The target is 5-carboxymethyl-2-hydroxymuconate isomerase from Photobacterium.

Target sequence: MPHLKLEFADPVAERVNVAALLEDLHQSLLTCGVFEPASVKSRAYPCHQWQVGEGGDAHNFIHLELALLSGRDNDCKRGLAERLMPLLEQHAASIDSLTIEIRDMESETYLKSKR

Starting nanobody, numbered sequentially along the chain: QVKLQESGGGLVQPGGSLRLSCASSVPTFSLPAMGWYRQAPGKQRELVAGIFKKNRTNYADSVKGRFTISRDDAKNTVFLQMNSLTTEDTAVYYCNALADYGFEINKYWGQGTQVTVSS

Every structure and outcome here came from a prediction model, and no binding was measured.

## Variant 1: positions 35, 98 and 102

The binder took lysine in place of Gly35, tyrosine in place of Leu98 and glutamate in place of Gly102. Gly35, in CDR1, had grazed the target's Gln90. In CDR3, Leu98 had rested on the target's helical Pro86, Leu87 and Gln90, while Gly102's backbone hydrogen-bonded to Arg83.

Computed binding fell sharply, and the starting design stayed. No reliable pose emerged. All three side chains grew, so crowding is plausible, but none can be singled out.

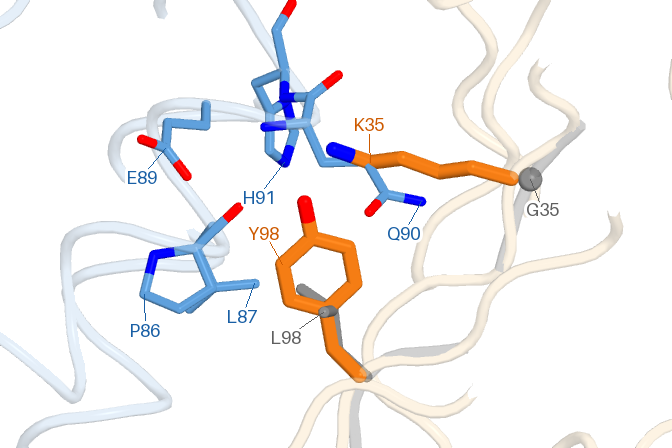
Tyr98 and Lys35 laid onto the earlier pose near the target's Pro86, Leu87 and Gln90, with old side chains gray, new ones orange and target residues blue. In every panel, a dashed line is a polar contact in that particular model; some don't hold up in repeat predictions, and the text doesn't count them.

## Variant 2: positions 100 and 104

CDR3 received glutamate in place of Asp100 and lysine in place of Glu104. Asp100 had hydrogen-bonded to the target's Thr31 and formed a salt bridge with Arg83, which Glu104 only brushed.

The calculation strongly favored the pair, and both were kept. Glu100 retained only the Arg83 bridge, while Lys104 packed against the target's Glu82 and formed a new one. The binder's Phe103 reached Cys32, though Met34 and Gly102 lost backbone hydrogen bonds. Swapping a negative charge for a positive one near Glu82 probably helped, but neither mutation was tested alone.

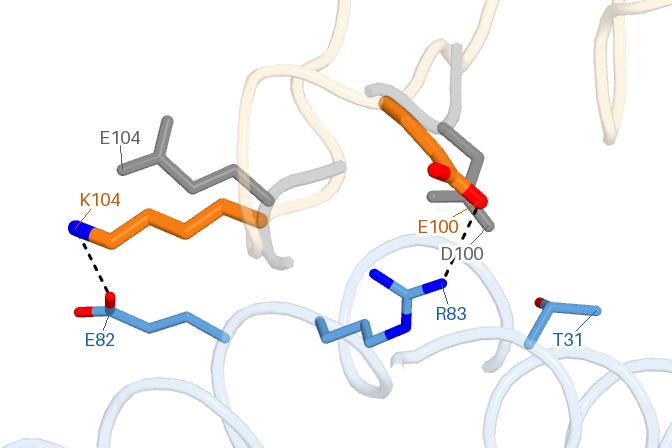
Glu100 and Lys104 replacing aspartate and glutamate, with the target's Thr31, Glu82 and Arg83.

## Variant 3: positions 29, 53 and 105

Next came serine in place of Phe29, arginine in place of Lys53 and leucine in place of Ile105. Phe29 (CDR1) had no lasting target contact, Lys53 (CDR2) skimmed the target's Asp24, and Ile105 (CDR3) lay against Arg83, Pro86 and Leu87.

This ranked better and became the best design so far. Arg53 packed on the target's Asp24 and Gln27, forming a salt bridge with the former. Leu105 kept the same neighbors, Ser29 stayed clear, and the binder's Met34 regained its backbone bond to Gln90. The gain cannot be assigned to any one mutation.

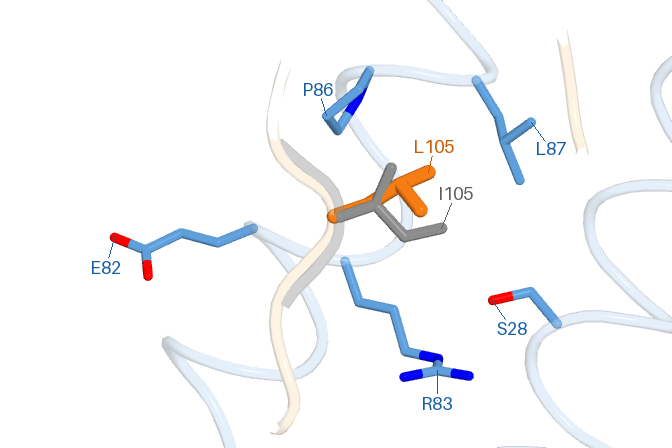
Leucine in place of Ile105, near the target's Arg83, Pro86 and Leu87.

## Variant 4: positions 56, 58 and 96

This variant had glycine in place of Arg56, serine in place of Asn58 and threonine in place of Asn96. In CDR2, Arg56 had touched the target's Ala20 and paired with Glu23, and Asn58 had hydrogen-bonded to the backbone of Gln90 and His91. Asn96, in CDR3, also bonded to Gln90.

The set was predicted to weaken binding greatly and was dropped. Gly56 made no stable contact, and Ser58 and Thr96 hardly reached the target. The shorter side chains probably could not span the gaps.

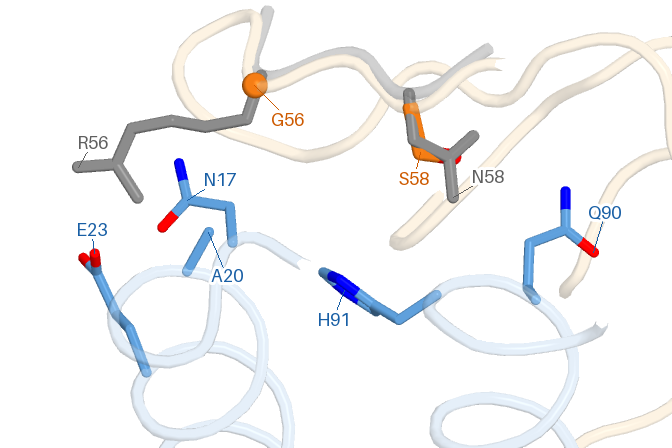
Serine in place of Asn58 and glycine in place of Arg56, with the target's Ala20, Glu23, Gln90 and His91.

## Variant 5: positions 56 and 104

Leucine went in place of Arg56 and tyrosine in place of Lys104. The old residues had formed salt bridges with the target's Glu23 and Glu82, respectively.

Computed binding went far down, so neither was kept. Leu56 still touched Ala20, and Tyr104 lay on Gly79 and Glu82, but both bridges vanished, as did several hydrogen bonds to Gln90. Neutral packing seems a poor substitute for charge pairing at one or both sites.

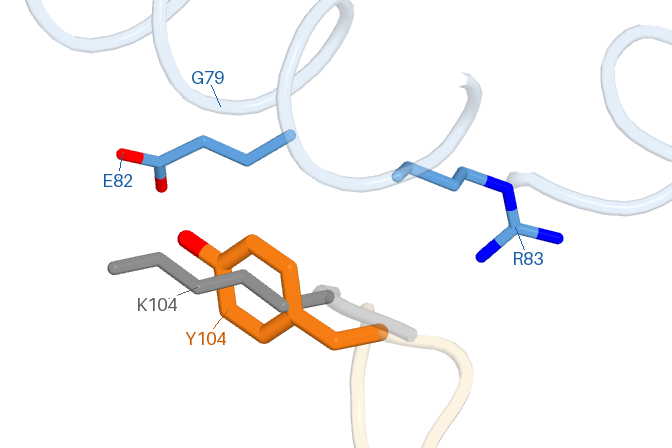
Tyrosine in place of Lys104, beside the target's Gly79, Glu82 and Arg83.

## Variant 6: position 35

The only mutation was leucine in place of Gly35, which had scarcely touched the target's Gln90.

It ranked far worse and was discarded. Leu35 did pack on Gln90, but the binder's Met34, Tyr37 and Asn58 all lost hydrogen bonds to that residue. Glycine probably leaves the room Gln90 needs to reach its polar partners.

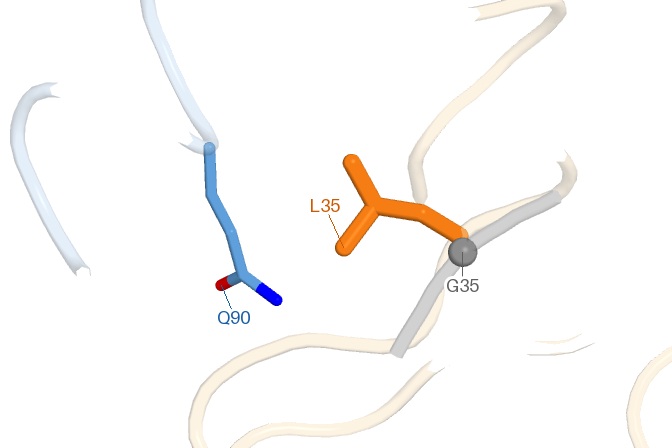
Leucine in place of Gly35, next to the target's Gln90.

## Variant 7: position 52

Here CDR2 carried tyrosine in place of Phe52, whose ring had rested on the target's Gln90 and His91.

The calculation strongly disfavored it, and phenylalanine stayed. Tyr52 kept the packing and added a hydrogen bond to Gln90's backbone, but the binder's Met34 and Asn58 lost their bonds to Gln90. The extra hydroxyl may have displaced a better arrangement.

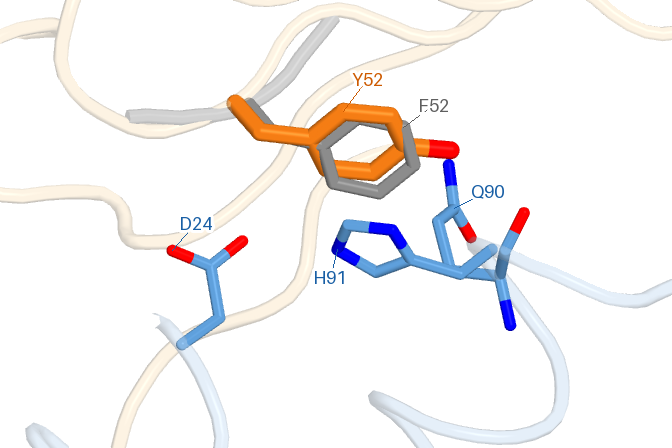
Tyrosine in place of Phe52, with the target's Asp24, Gln90 and His91.

## Variant 8: position 54

Asparagine was tried in place of Lys54, a CDR2 residue that had packed against the target's Glu23 and formed a salt bridge with it.

Computed binding went down, so lysine remained. Asn54 barely reached Glu23, and the binder's Met34 lost its bond to Gln90. This acidic spot appears to suit a long, positive side chain.

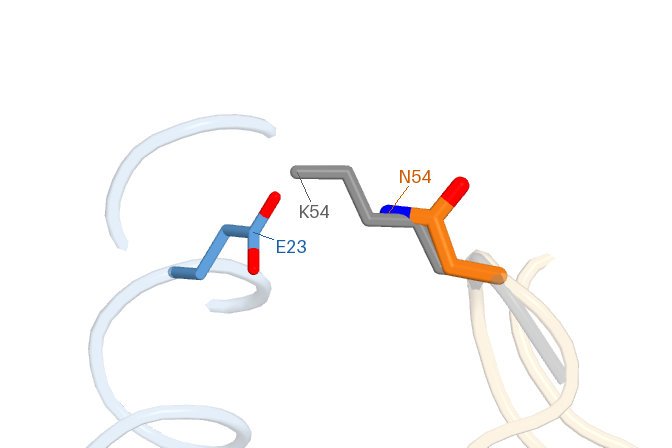
Asparagine in place of Lys54, near the target's Glu23.

## Variant 9: position 98

This time arginine stood in place of Leu98, which had covered the target's Pro86, Leu87 and Gln90.

The variant ranked far worse and was set aside. The model could not dock it convincingly, leaving no contacts to inspect. A long, charged side chain likely fits poorly on that largely nonpolar patch.

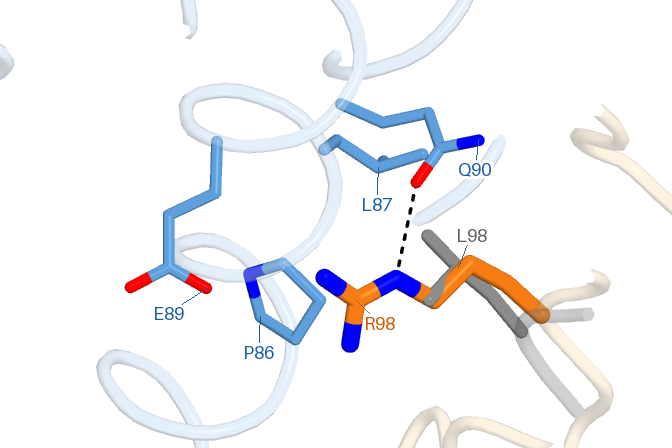
Arginine in place of Leu98, with the target's Pro86, Leu87, Glu89 and Gln90.

## Variant 10: positions 34, 52 and 105

The mutations were isoleucine in place of Met34, tyrosine in place of Phe52 and methionine in place of Leu105. Met34's backbone had bonded to the target's Gln90, Phe52 had packed on Gln90 and His91, and Leu105 on Arg83, Pro86 and Leu87.

Predicted binding weakened greatly, and none was retained. Ile34 only grazed Gln90, Tyr52 shifted to Ala20 and His91, and Met105 lost Arg83. Tyr52 had been strongly disfavored alone, so the other two are hard to judge.

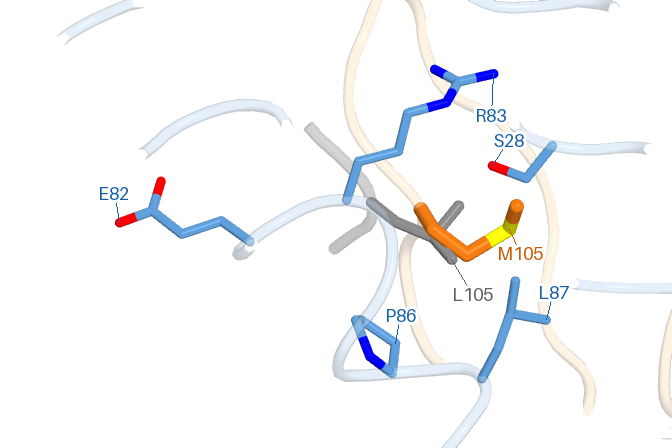
Methionine in place of Leu105, near the target's Arg83, Pro86 and Leu87.

## Variant 11: position 104

Arginine went in place of Lys104, which had packed on the target's Glu82 and paired with its charge.

The ranking hardly moved, and lysine stayed. Arg104 preserved the salt bridge without the packing, suggesting that positive charge matters more here than exact shape.

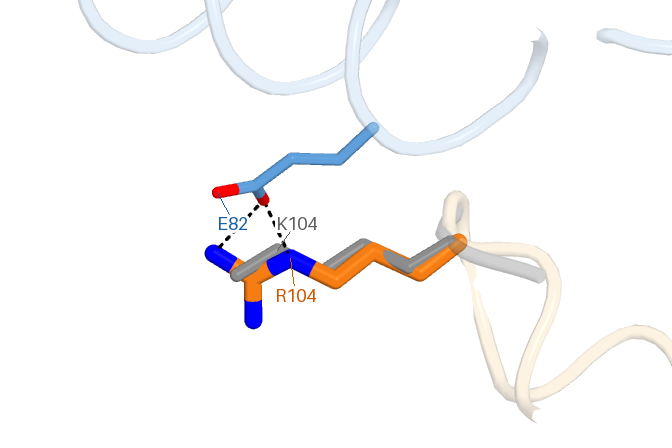
Arginine in place of Lys104, beside the target's Glu82.

## Variant 12: position 33

CDR1 received phenylalanine in place of Ala33, which had sat against the target's Gln90.

This was disfavored by the calculation and left behind. Phe33 still touched Gln90, but the binder's Met34 lost its bond there, and Arg53 stopped packing on Asp24 and Gln27. The large ring may have nudged its neighbors out of position.

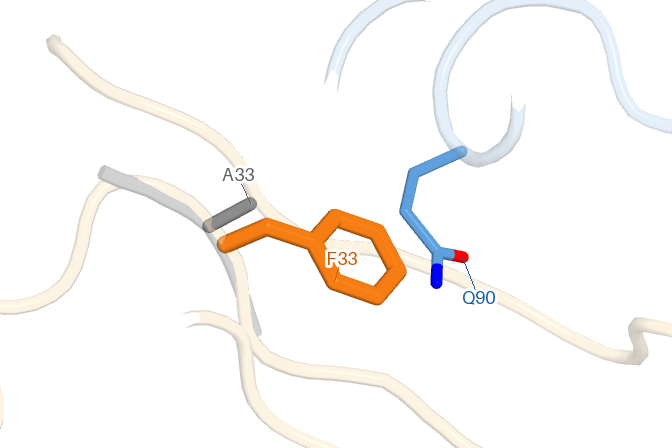
Phenylalanine in place of Ala33, next to the target's Gln90.

## Variant 13: positions 52, 53 and 96

The binder took proline in place of Phe52, glutamate in place of Arg53 and tyrosine in place of Asn96. Phe52 had contacted the target's Gln90 and His91, Arg53 its Asp24 and Gln27, and Asn96 its Gln90.

Computed binding dropped steeply, and all three were rejected. No trustworthy pose was found. Proline could distort CDR2, glutamate could repel Asp24, and tyrosine could crowd Gln90, but these effects cannot be separated.

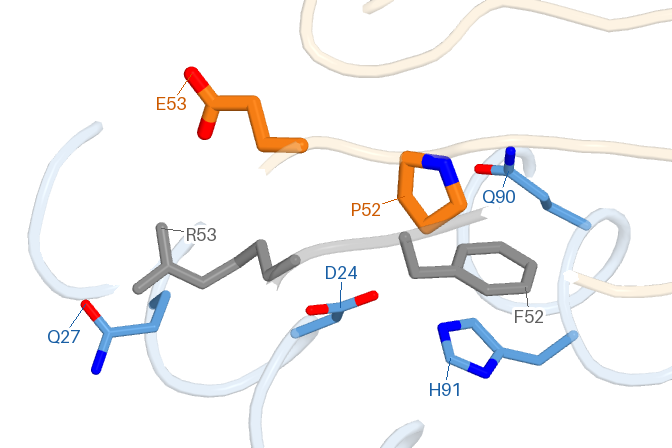
Proline in place of Phe52 and glutamate in place of Arg53, with the target's Asp24, Gln27, Gln90 and His91.

## Variant 14: positions 53, 103 and 105

Lysine in place of Arg53 and isoleucine in place of Leu105 restored two starting residues, alongside glycine in place of Phe103. Arg53 had paired with the target's Asp24, and Leu105 had touched Arg83, Pro86 and Leu87. Phe103, in CDR3, had packed among Cys32, Val34, Gly79 and Leu80, its backbone bonded to Arg83.

The combination ranked far worse and was not kept. Lys53 only brushed Asp24, Ile105 held the same contacts, and Gly103 retained just the backbone bond. Emptying that pocket probably hurt, though the reversions may have contributed.

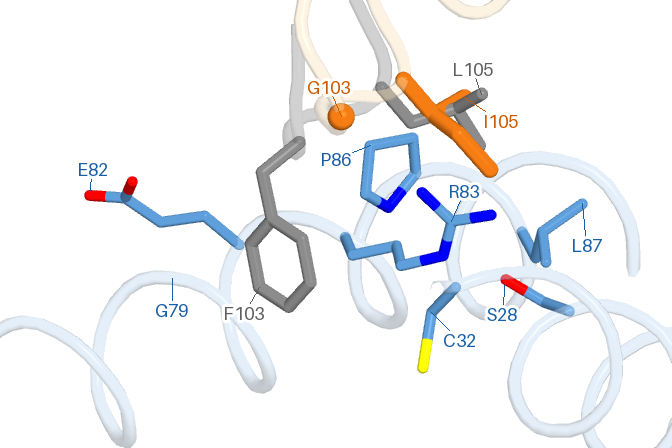
Isoleucine in place of Leu105 and glycine in place of Phe103, with the target's Cys32, Gly79, Arg83, Pro86 and Leu87.

## Variant 15: position 103

Glutamine was tested in place of Phe103, the occupant of the target's pocket around Cys32, Val34, Gly79 and Leu80.

Computed binding was essentially unchanged, and phenylalanine stayed. Gln103 lost the packing but hydrogen-bonded to Cys32's backbone and kept the bond to Arg83. The new polar contact may have offset the loss, so an aromatic ring seems unnecessary.

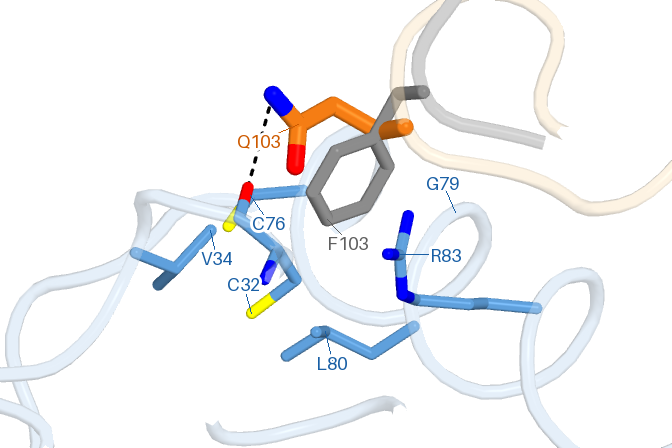
Glutamine in place of Phe103, among the target's Cys32, Val34, Gly79 and Leu80.

## Variant 16: position 53

This variant had tyrosine in place of Arg53, which had touched the target's Gln27 and formed a salt bridge with Asp24.

It ranked about the same, and arginine remained. Tyr53 barely met Asp24, so the contacts do not explain the tie. That bridge may contribute little, which cautions against crediting it for variant 3.

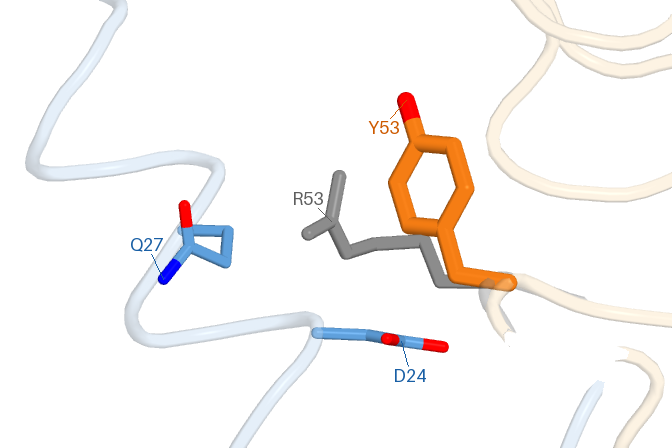
Tyrosine in place of Arg53, near the target's Asp24 and Gln27.

## Variant 17: position 103

Leucine went in place of Phe103, whose ring had contacted the target's Cys32, Val34, Gly79 and Leu80.

The mutation was predicted to strengthen binding, giving a new best design so far. Leu103 kept those contacts and the backbone bond to Arg83, and also reached Cys76. The binder's Leu105 gained a backbone hydrogen bond with Glu82, while Tyr37 and Glu100 packed on Gln90 and Arg83, respectively. The smaller, branched side chain probably let CDR3 settle more closely.

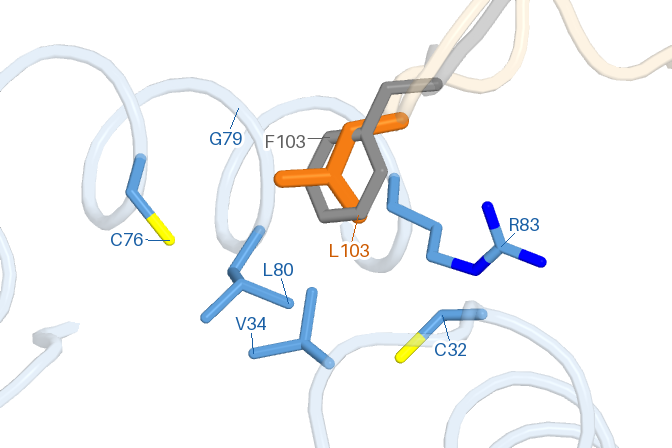
Leucine in place of Phe103, among the target's Cys32, Val34, Cys76, Gly79 and Leu80.

## Variant 18: positions 52 and 98

Serine in place of Phe52 came with methionine in place of Leu98. Phe52 had lain on the target's Gln90 and His91, and Leu98 on Pro86, Leu87 and Gln90.

The calculation heavily disfavored the pair, and both were dropped. Ser52 bonded to Asp24 instead, Met98 lost Leu87, and the binder's framework Tyr37 and Leu47 let go of Gln90 and Ala93, respectively. Poorer packing around Gln90 is a likely cause, though either mutation could be responsible.

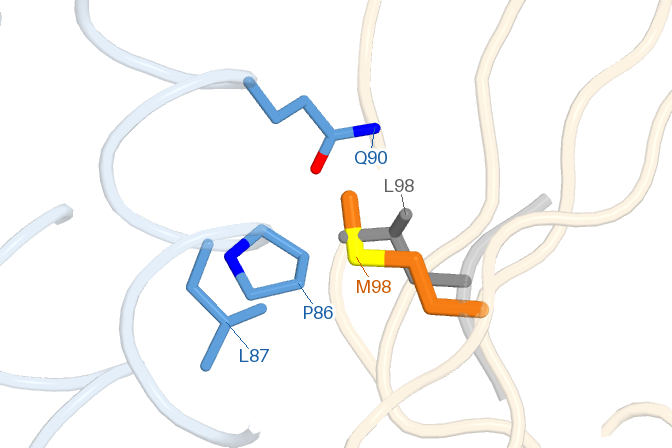
Methionine in place of Leu98, with the target's Pro86, Leu87 and Gln90.

## What the predictions favor

Variant 17 was the best overall, ranking far above the start with a confidently predicted interface. It carried Ser29, Arg53, Glu100, Leu103, Lys104 and Leu105.

Final sequence: QVKLQESGGGLVQPGGSLRLSCASSVPTSSLPAMGWYRQAPGKQRELVAGIFRKNRTNYADSVKGRFTISRDDAKNTVFLQMNSLTTEDTAVYYCNALAEYGLKLNKYWGQGTQVTVSS

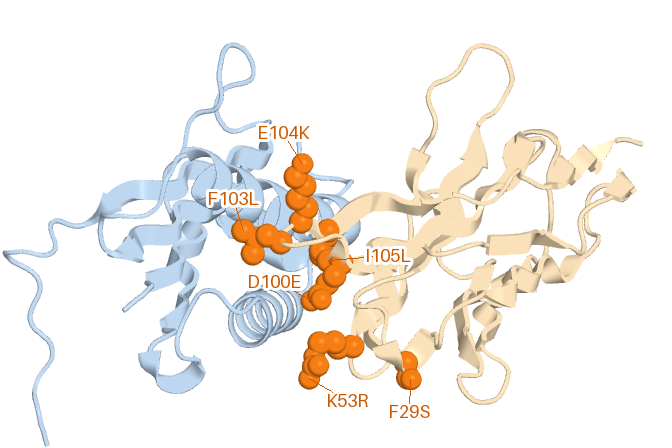
The final complex, with the target pale blue, the binder pale orange and side chains that differ from the start as orange spheres.

The predictions favor a binder built around the target's Gln90, with hydrogen bonds from the Met34 backbone, Tyr37, Asn58 and Asn96, packing from Phe52, and small residues at binder positions 33 and 35. Leucines at 98 and 105 cover the target's Pro86 and Leu87. Leucine also did best at 103, in the pocket by Cys32 and Leu80, where glutamine merely matched phenylalanine.

Around that core, the calculation favors complementary charges: the binder's Lys54 and Arg56 toward Glu23, Glu100 toward Arg83, and lysine or arginine at 104 near Glu82, although the final model showed only packing there. Lys107 paired with the target's Glu89 but was never varied, and position 53 tolerated tyrosine.

The predictions argue against bulk beside Gln90, a hydroxyl on the ring at 52, arginine at 98, and shortening the side chains that reach Glu23. A new contact was a poor trade when it came with the loss of the existing hydrogen bonds to Gln90.